# A nanobody against glutamate racemase

A tryptophan on one helix of glutamate racemase marks the site we are studying, with isoleucines nearby and acidic side chains around it. The binder is a 113-residue nanobody.

Target sequence: MDNRPIGLLDSGVGGLTVARELLRQLPNEEIVYIGDTRRAPYGPRSREQIIAFTWDMVNFLLSKNVKMIVMACNTATAMALEIVKEELDIPVIGVILPGASSAIQKTKTNKIGVIATQASIRSDEYHKTIARKSSAIEVLSLACPKFVSIVESNEMESEIAKRVVSESLAPLVGKIDTLILGCTHYPLLRPLIQETMGKEVRLIDSGAEAVRDISVLLNYFEINAHERKEFQHCFYTTAGVNSFREIAEKWLNIGHLHIEHAEIENFNKEK

Starting nanobody: QVQLQESGGGLVQPGGSLRLSCAASGTLDNLFYAGWYRQAPGKERELVASITRKGTTNYAESVEGRFTISRDNVKNTLYLQMNSLKPEDTAMYYCRDLRRNSWGQGTQVTVSS

Modelled complex:
Amino acid sequence: MDNRPIGLLDSGVGGLTVARELLRQLPNEEIVYIGDTRRAPYGPRSREQIIAFTWDMVNFLLSKNVKMIVMACNTATAMALEIVKEELDIPVIGVILPGASSAIQKTKTNKIGVIATQASIRSDEYHKTIARKSSAIEVLSLACPKFVSIVESNEMESEIAKRVVSESLAPLVGKIDTLILGCTHYPLLRPLIQETMGKEVRLIDSGAEAVRDISVLLNYFEINAHERKEFQHCFYTTAGVNSFREIAEKWLNIGHLHIEHAEIENFNKEK
Amino acid sequence: QVQLQESGGGLVQPGGSLRLSCAASGTLDNLFYAGWYRQAPGKERELVASITRKGTTNYAESVEGRFTISRDNVKNTLYLQMNSLKPEDTAMYYCRDLRRNSWGQGTQVTVSS
């Protein structure tokens, strides 16, 4: 039993969808969340930038004495997971393998789509992960760079959002039976994605699948939290606290979250 | 605590080579996941190359094939071999232990005719 928090990292606010699932599925677990909102978005960033930024967040979470690190960001998982796992003595889990494994189990036609950021698609990590587990599955990958901005501008119900989602997903329509939502923002567009893809296409939320794997790992290592009367989740952002609070309290449907600004870019030549 | 000291910078002609060294010292002088960053005037500091304790490497696209990172775990020293240098490689180069979040003071590399 271990009451130390689980650390969640994300490039911005999208990882809150993973935090929401963790709070729902594992109510005894305390979380510490860091969103690198000042340097978001990560999708257009280079591999070396994403690795460096991810290490800044990892070091921040380690300073909070976490028992496990969850890369709640598909892009950070694709680029940095294996490097970080190799260097740490605590469990580190990402969102790609859980999403891929669920899609493999659920496809009936062996035709899986993956939508993600440009960086995540360039890494090819979803395709590689699926191919290692099954050679029979056809994977169609598609970068959807406009989806993050729609979600973060809170325009998910606009006519522009409906058109952008429909146009972006057109290459996949009629070609797959299972679609991996390979970015943590994308579950918030689920109604539009489902409408475009049709009711017969199963949508896989990679973040929700990751939380199921977190539960298994907590049991395996015997580091589950005790049932407790009270503890406090802590959320950190590298940009403005007020804008982060507005999004976080809305998406989590929780008032009065403990939210702080964090400086995680480590300087040299100065203090 | 670890202290990092870079050396090996200097002035070189285009197409030339330099080898940077970063020596770790102090009470905890083992290097963990370590790398080289650079910062050109007016630009953000960028990760150029990194290496794990087991020797797994990663390179920025702009230097891949020209730069080679390596380490000596006995001497606790990190190296960057820079070949086929270009004027755009001109920058201050910094050593970092990313696990410990420790930085060196930097060494200047200038590629100029």

Numbering runs sequentially along each chain and follows no antibody scheme. All structures and outcomes here are computed predictions, and none has been measured. Each step makes substitutions in the best design so far and is compared with it.

## Step 1: positions 52 and 101

Q: What happens with T52N in CDR2 and N101Y in CDR3?

A: The variant scores below the starting design, which we keep. The binder's Thr52 hydrogen-bonds to target Glu86, and its Asn101 rests against target Asn266. The variant cannot be placed reliably, so its contacts are unknown, and neither substitution can be singled out.

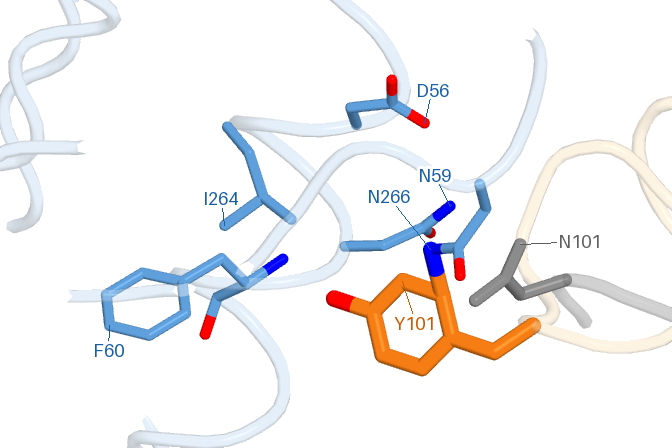
N101Y near target Asp56, Asn59 and Asn266, with the old side chain gray, the new one orange and target residues blue. Here and below, any dashes link polar atoms that lie close in one sampled model; the text goes by what most predictions agree on, which may be fewer bonds.

## Step 2: positions 96 and 101

Q: How do R96I and N101D, both in CDR3, fare?

A: They rank lower and are dropped. The binder's Arg96 forms a salt bridge with target Asp56, which isoleucine cannot do, and aspartate at 101 adds negative charge near an acidic surface. Either could matter, but the variant has no dependable pose.

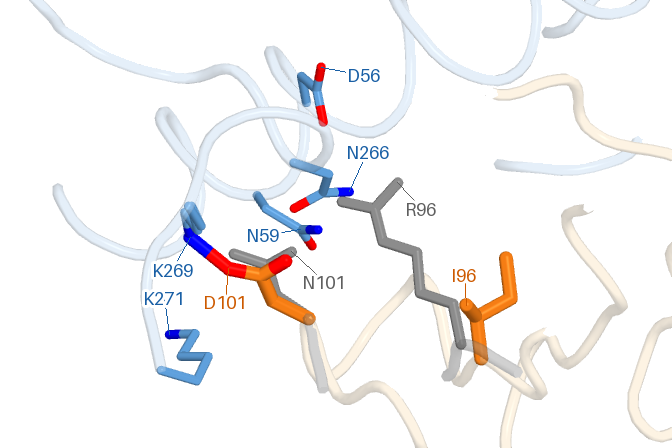
N101D and R96I with target Asp56, Asn59 and Asn266.

## Step 3: positions 33 and 52

Q: What about Y33P in CDR1 together with T52M in CDR2?

A: This pair is predicted to impair binding and is discarded. The binder's Tyr33 lies against target Ile51, Trp55, Ile83 and Glu87, with a backbone hydrogen bond to Glu87. Proline lacks both the aromatic ring and a backbone NH, while methionine lacks the hydroxyl of Thr52. These are plausible costs, though the modelled placement is uncertain.

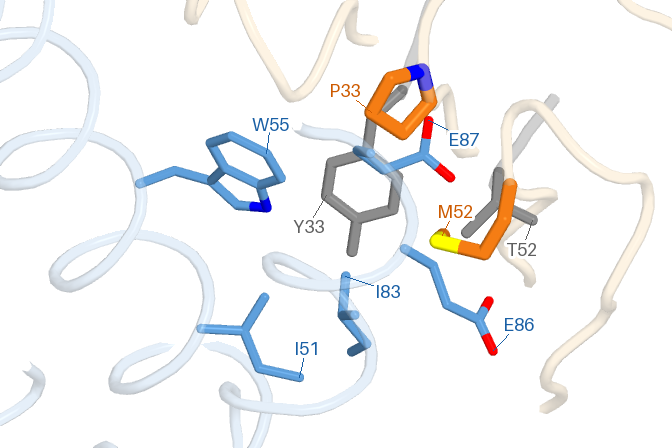
Y33P and T52M with target Ile51, Trp55, Ile83, Glu86 and Glu87.

## Step 4: position 54

Q: What does K54I do in CDR2?

A: It is inferior by the score, so lysine stays. The binder's Lys54 leans on target Glu86, and isoleucine removes a positive charge beside that acid. This may be the cost, but no trustworthy pose emerges to show it.

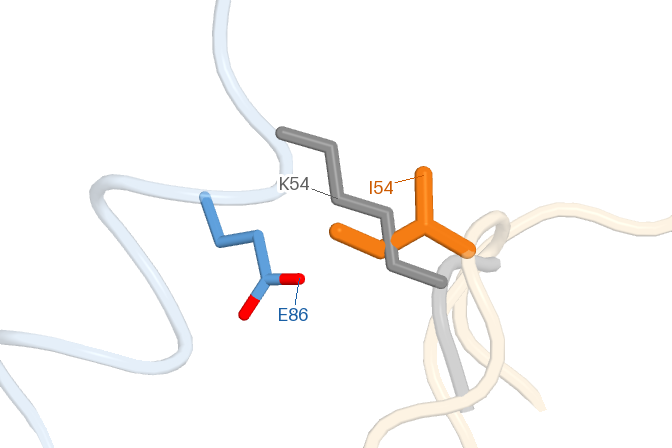
K54I beside target Glu86.

## Step 5: position 101

Q: Suppose we make N101Q alone?

A: The design ranks lower, and we keep asparagine. Glutamine offers the same amide on a longer arm, yet where the binder's Asn101 meets target Asn266, the variant yields no settled arrangement. The contacts leave this unexplained.

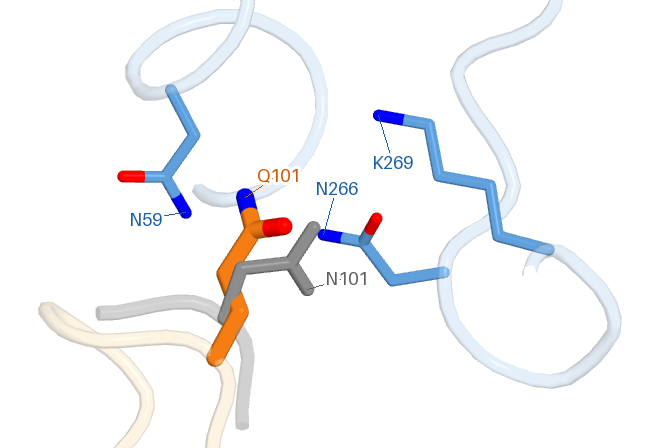
N101Q with target Asn59, Asn266 and Lys269.

## Step 6: position 101

Q: And N101H?

A: Histidine scores below asparagine and is set aside. It puts a ring in place of the small amide next to target Asn266, and the binder's position again becomes uncertain. Asparagine's particular size and polarity may suit this spot, but that is an inference.

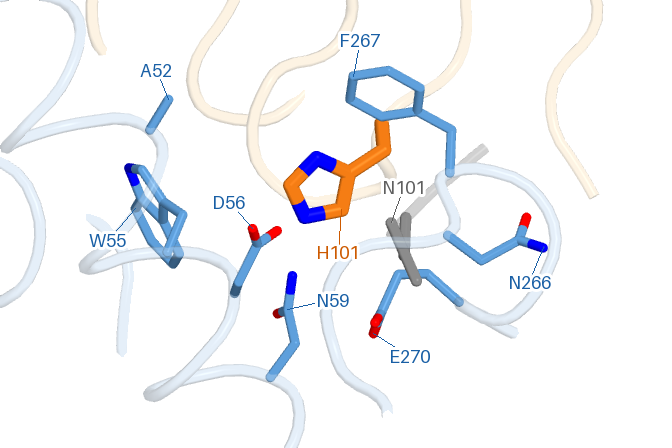
N101H with target Asp56, Asn59, Asn266 and Phe267.

## Step 7: positions 33 and 58

Q: What follows from Y33F in CDR1 with N58Y in CDR2?

A: The variant ranks far higher and becomes the best design so far. The binder's Phe33 keeps the contacts of Tyr33, so the hydroxyl appears dispensable. Its Tyr58 trades asparagine's hydrogen bond to target Arg47 for packing against Arg47 and Ile83, chemistry that suits arginine's long stem and a nonpolar isoleucine.

Elsewhere, binder Arg53 gains a hydrogen bond to the backbone of target Glu86, and binder Arg45 no longer sits close to the like charge of target Lys269. This step cannot divide the credit between its substitutions.

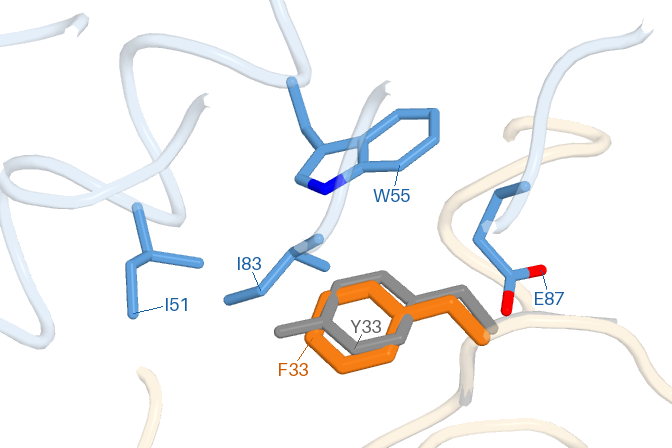
Y33F with target Ile51, Trp55, Ile83 and Glu87.

## Step 8: position 54

Q: What is the effect of K54D?

A: It is predicted to impair binding greatly and is not kept. The binder's Lys54 now only grazes target Glu86, and the aspartate variant has no reliable pose. Since isoleucine also scores below lysine, a positive charge here may help even without close contact, whereas aspartate could repel Glu86.

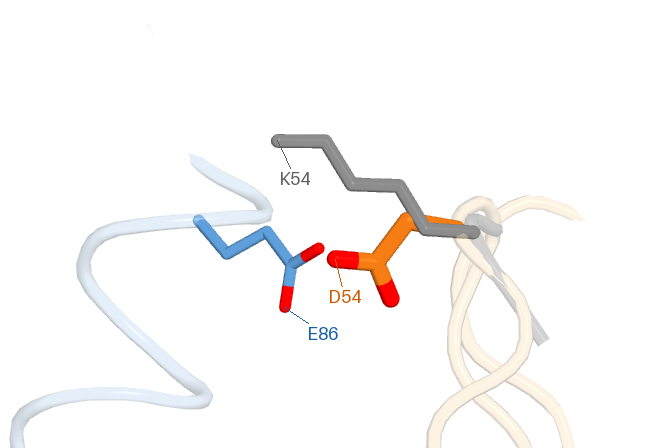
K54D near target Glu86, with the variant laid onto the earlier design's pose.

## Step 9: positions 58 and 96

Q: Where do Y58V and R96E take us?

A: The pair scores far below the best design so far and is dropped. Valine gives up the ring that covers target Arg47 and Ile83, and glutamate reverses the charge facing target Asp56. Both are plausible causes, but the variant's placement is too uncertain to trace its contacts.

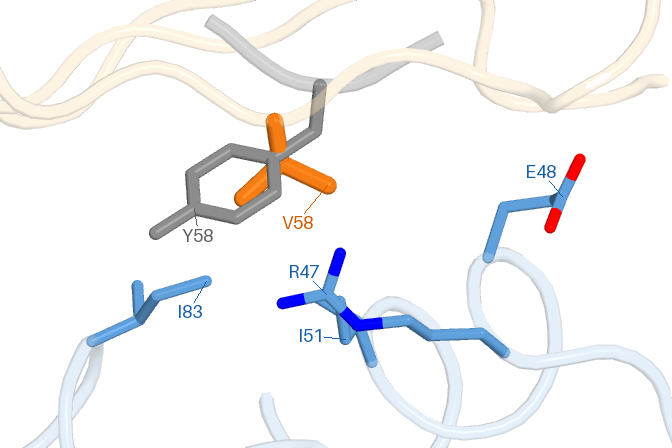
Y58V with target Arg47, Glu48, Ile51 and Ile83.

## Step 10: position 53

Q: How does R53Y in CDR2 compare?

A: It is far inferior by the score, so arginine remains. The binder's Arg53 forms a salt bridge with target Glu87 and a hydrogen bond to the backbone of Glu86. Neutral tyrosine cannot replace that charge pairing, a likely reason for the drop, although no convincing pose is found.

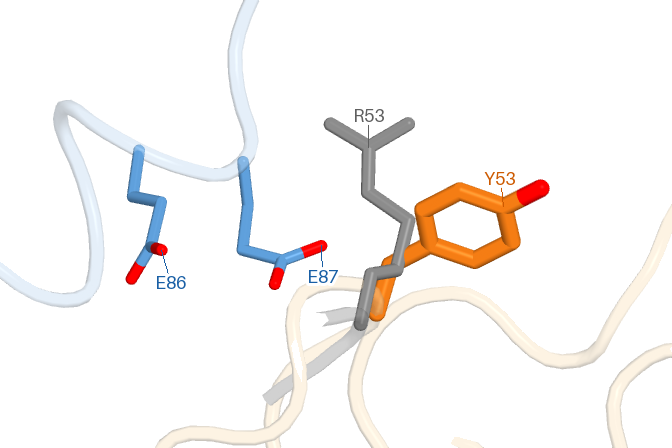
R53Y with target Glu86 and Glu87.

## Step 11: position 98

Q: What does L98F do in CDR3?

A: It is predicted to improve binding, and we carry it forward. Like leucine, the binder's Phe98 presses against target Trp55 and makes a backbone hydrogen bond to target Asn59. Its flat ring may fit the tryptophan better. Neighboring binder Arg99 also gains a salt bridge with target Asp89, so part of the benefit may be indirect.

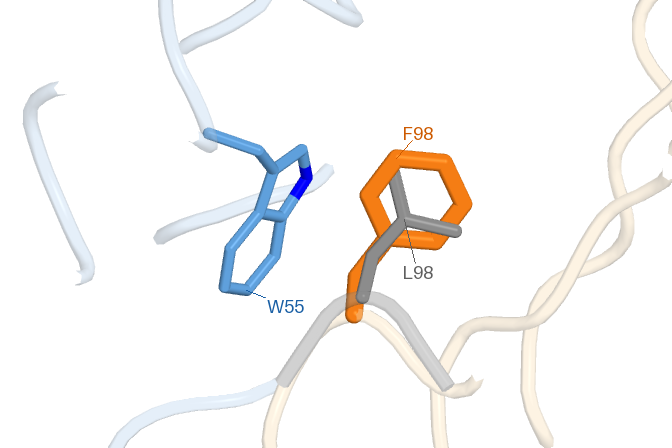
L98F beside target Trp55.

## Step 12: positions 58 and 59

Q: What happens when Y58E and Y59H are made together in CDR2?

A: The design ranks lower, and both tyrosines stay. The binder's Glu58 gains a salt bridge with target Arg47, but loses the packing on Ile83 and approaches the like charge of Glu48. Binder Tyr59 has a backbone hydrogen bond to target Arg47, whereas His59 merely brushes target Glu48. Binder Leu47 also loses touch with target Ile51. The new salt bridge apparently does not offset these costs.

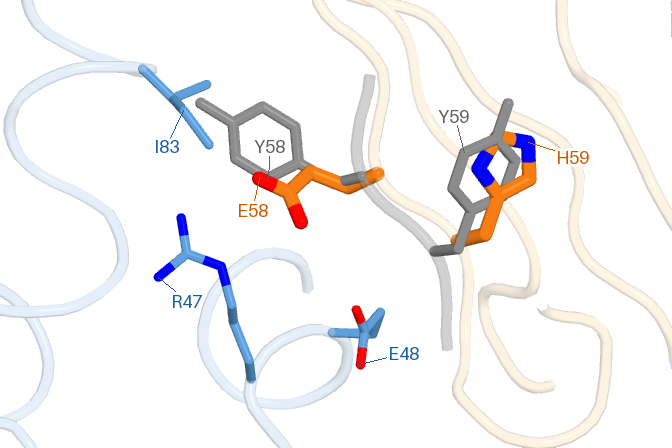
Y58E and Y59H with target Arg47, Glu48 and Ile83.

## Step 13: positions 32 and 99

Q: How about F32N in CDR1 with R99K in CDR3?

A: This variant scores above the best design so far and replaces it. The binder's Asn32 makes only slight contact with target Glu87, where Phe32 rests against it. Binder Lys99 keeps arginine's contact with target Leu88 and its hydrogen bond to the Glu87 backbone. It loses the Asp89 salt bridge but now lies along Trp55 and Glu87. The slimmer side chain may nestle better, though neither substitution is tested alone.

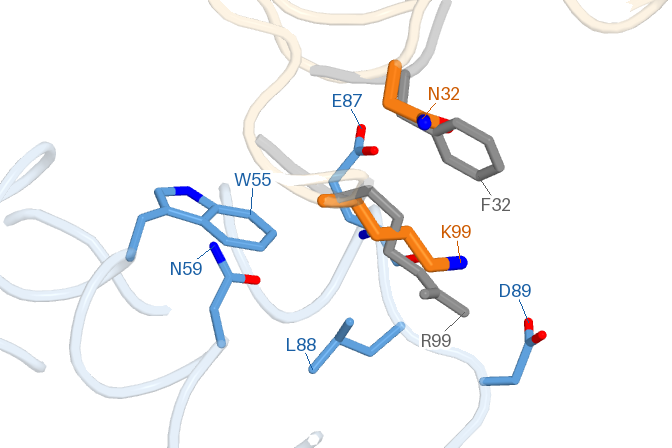
R99K and F32N with target Trp55, Glu87, Leu88 and Asp89.

## Step 14: positions 98 and 99

Q: What do F98M and K99R do together?

A: They rank far lower and are discarded. The binder's Met98 retains the contacts with target Trp55 and Asn59, but without a ring. Its Arg99 touches target Trp55 and Leu88 yet lacks lysine's packing and hydrogen bond at Glu87. Binder Leu47 also parts from target Glu48. Either substitution, or both, could be responsible.

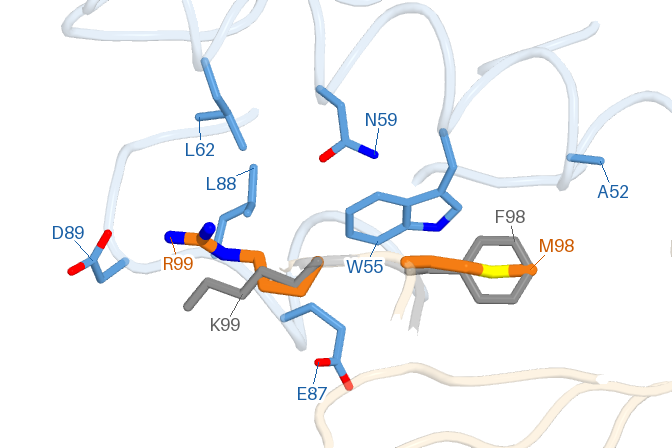
K99R and F98M with target Trp55, Asn59, Glu87 and Leu88.

## Step 15: position 58

Q: What if Y58N restores the starting residue?

A: The reversion is inferior by the score, so tyrosine stays. The binder's Tyr58 now covers target Arg47, Ile51 and Ile83, while asparagine offers just a hydrogen bond to Arg47. This single substitution shows that Tyr58 contributes in its own right, probably through broad packing.

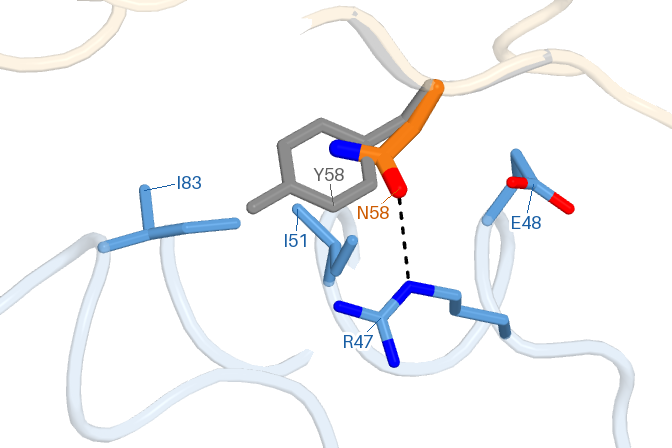
Y58N with target Arg47, Glu48, Ile51 and Ile83.

## Step 16: positions 32 and 96

Q: What comes of N32Y with R96H?

A: The pair is predicted to impair binding severely and is dropped. Tyrosine at binder position 32 skims target Glu87, much as asparagine does. Histidine at 96, shorter and mostly neutral, loses the salt bridge to target Asp56 and finds no stable partner.

The binder's framework shifts too: Tyr37 leaves target Ala52, and Leu47 leaves target Glu48 and Ile51. New contacts, from binder Lys99 to target Asp89 and binder Trp103 to target Asn266, do not compensate. Position 96 is the likelier cause, but it is not isolated here.

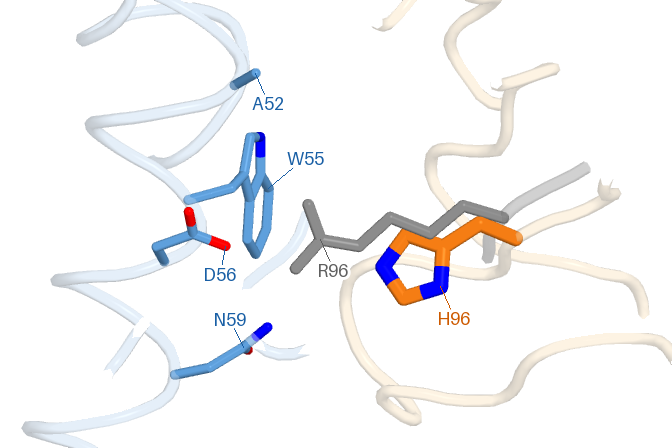
R96H with target Ala52, Trp55, Asp56 and Asn59.

## Step 17: position 96

Q: How does R96K fare?

A: Lysine scores far below arginine, which we retain. The binder's Lys96 still forms the salt bridge with target Asp56, and its Ala60 gains contact with target Glu48, so the contacts do not explain the drop. Arginine's reach and flat, hydrogen-bonding guanidinium group may matter beyond its charge.

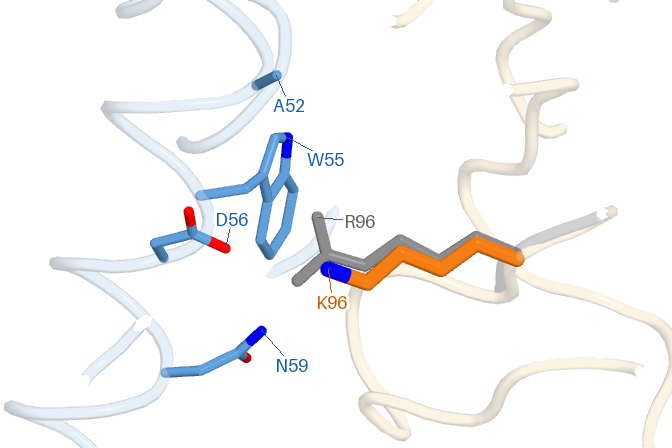
R96K with target Ala52, Trp55, Asp56 and Asn59.

## The resulting design

The best design overall comes from step 13 and carries F32N, Y33F, N58Y, L98F and R99K. It ranks far higher than the start, and its interface is predicted with confidence.

Final nanobody: QVQLQESGGGLVQPGGSLRLSCAASGTLDNLNFAGWYRQAPGKERELVASITRKGTTYYAESVEGRFTISRDNVKNTLYLQMNSLKPEDTAMYYCRDFKRNSWGQGTQVTVSS

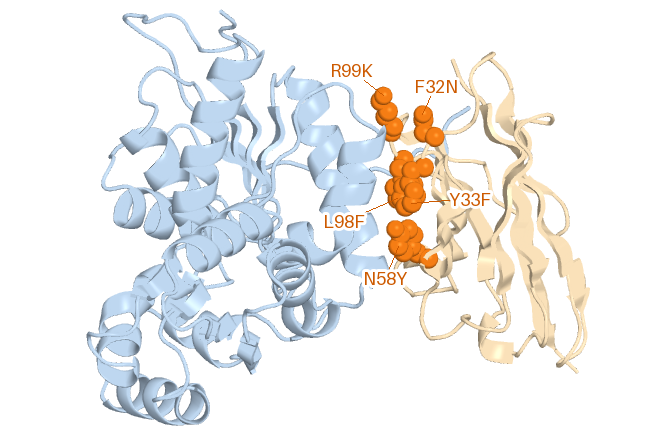
The whole final complex, with the target pale blue, the binder pale orange and the side chains that differ from the start as orange spheres.

## What this target wants from a binder

The predictions favor aromatic side chains over the target's nonpolar patch. Binder Phe33 meets target Ile51, Trp55 and Ile83, binder Tyr58 covers target Arg47 and both isoleucines, and binder Phe98 lies against target Trp55. Substitutions made alone support the rings at 58 and 98.

Around that patch, they favor positive charges facing the target's acids. The binder does best with arginine specifically at 96, opposite target Asp56, and with Arg53 and Lys54 beside target Glu87 and Glu86. Binder Lys99, along target Trp55, Glu87 and Leu88, is favored only as part of a pair with Asn32.

The framework also contributes, though no step varies it. Binder Tyr37 and Leu47 sit against the helix around target Ala52, while binder Arg45, Tyr94 and Trp103 meet target Phe267.

The predictions argue against removing the charges at binder positions 53 and 54, placing acids at 54, 58 or 96, or swapping Asn101 for glutamine or histidine. They also caution against judging a design by its salt bridges alone, since variants that gain or keep one can still rank lower.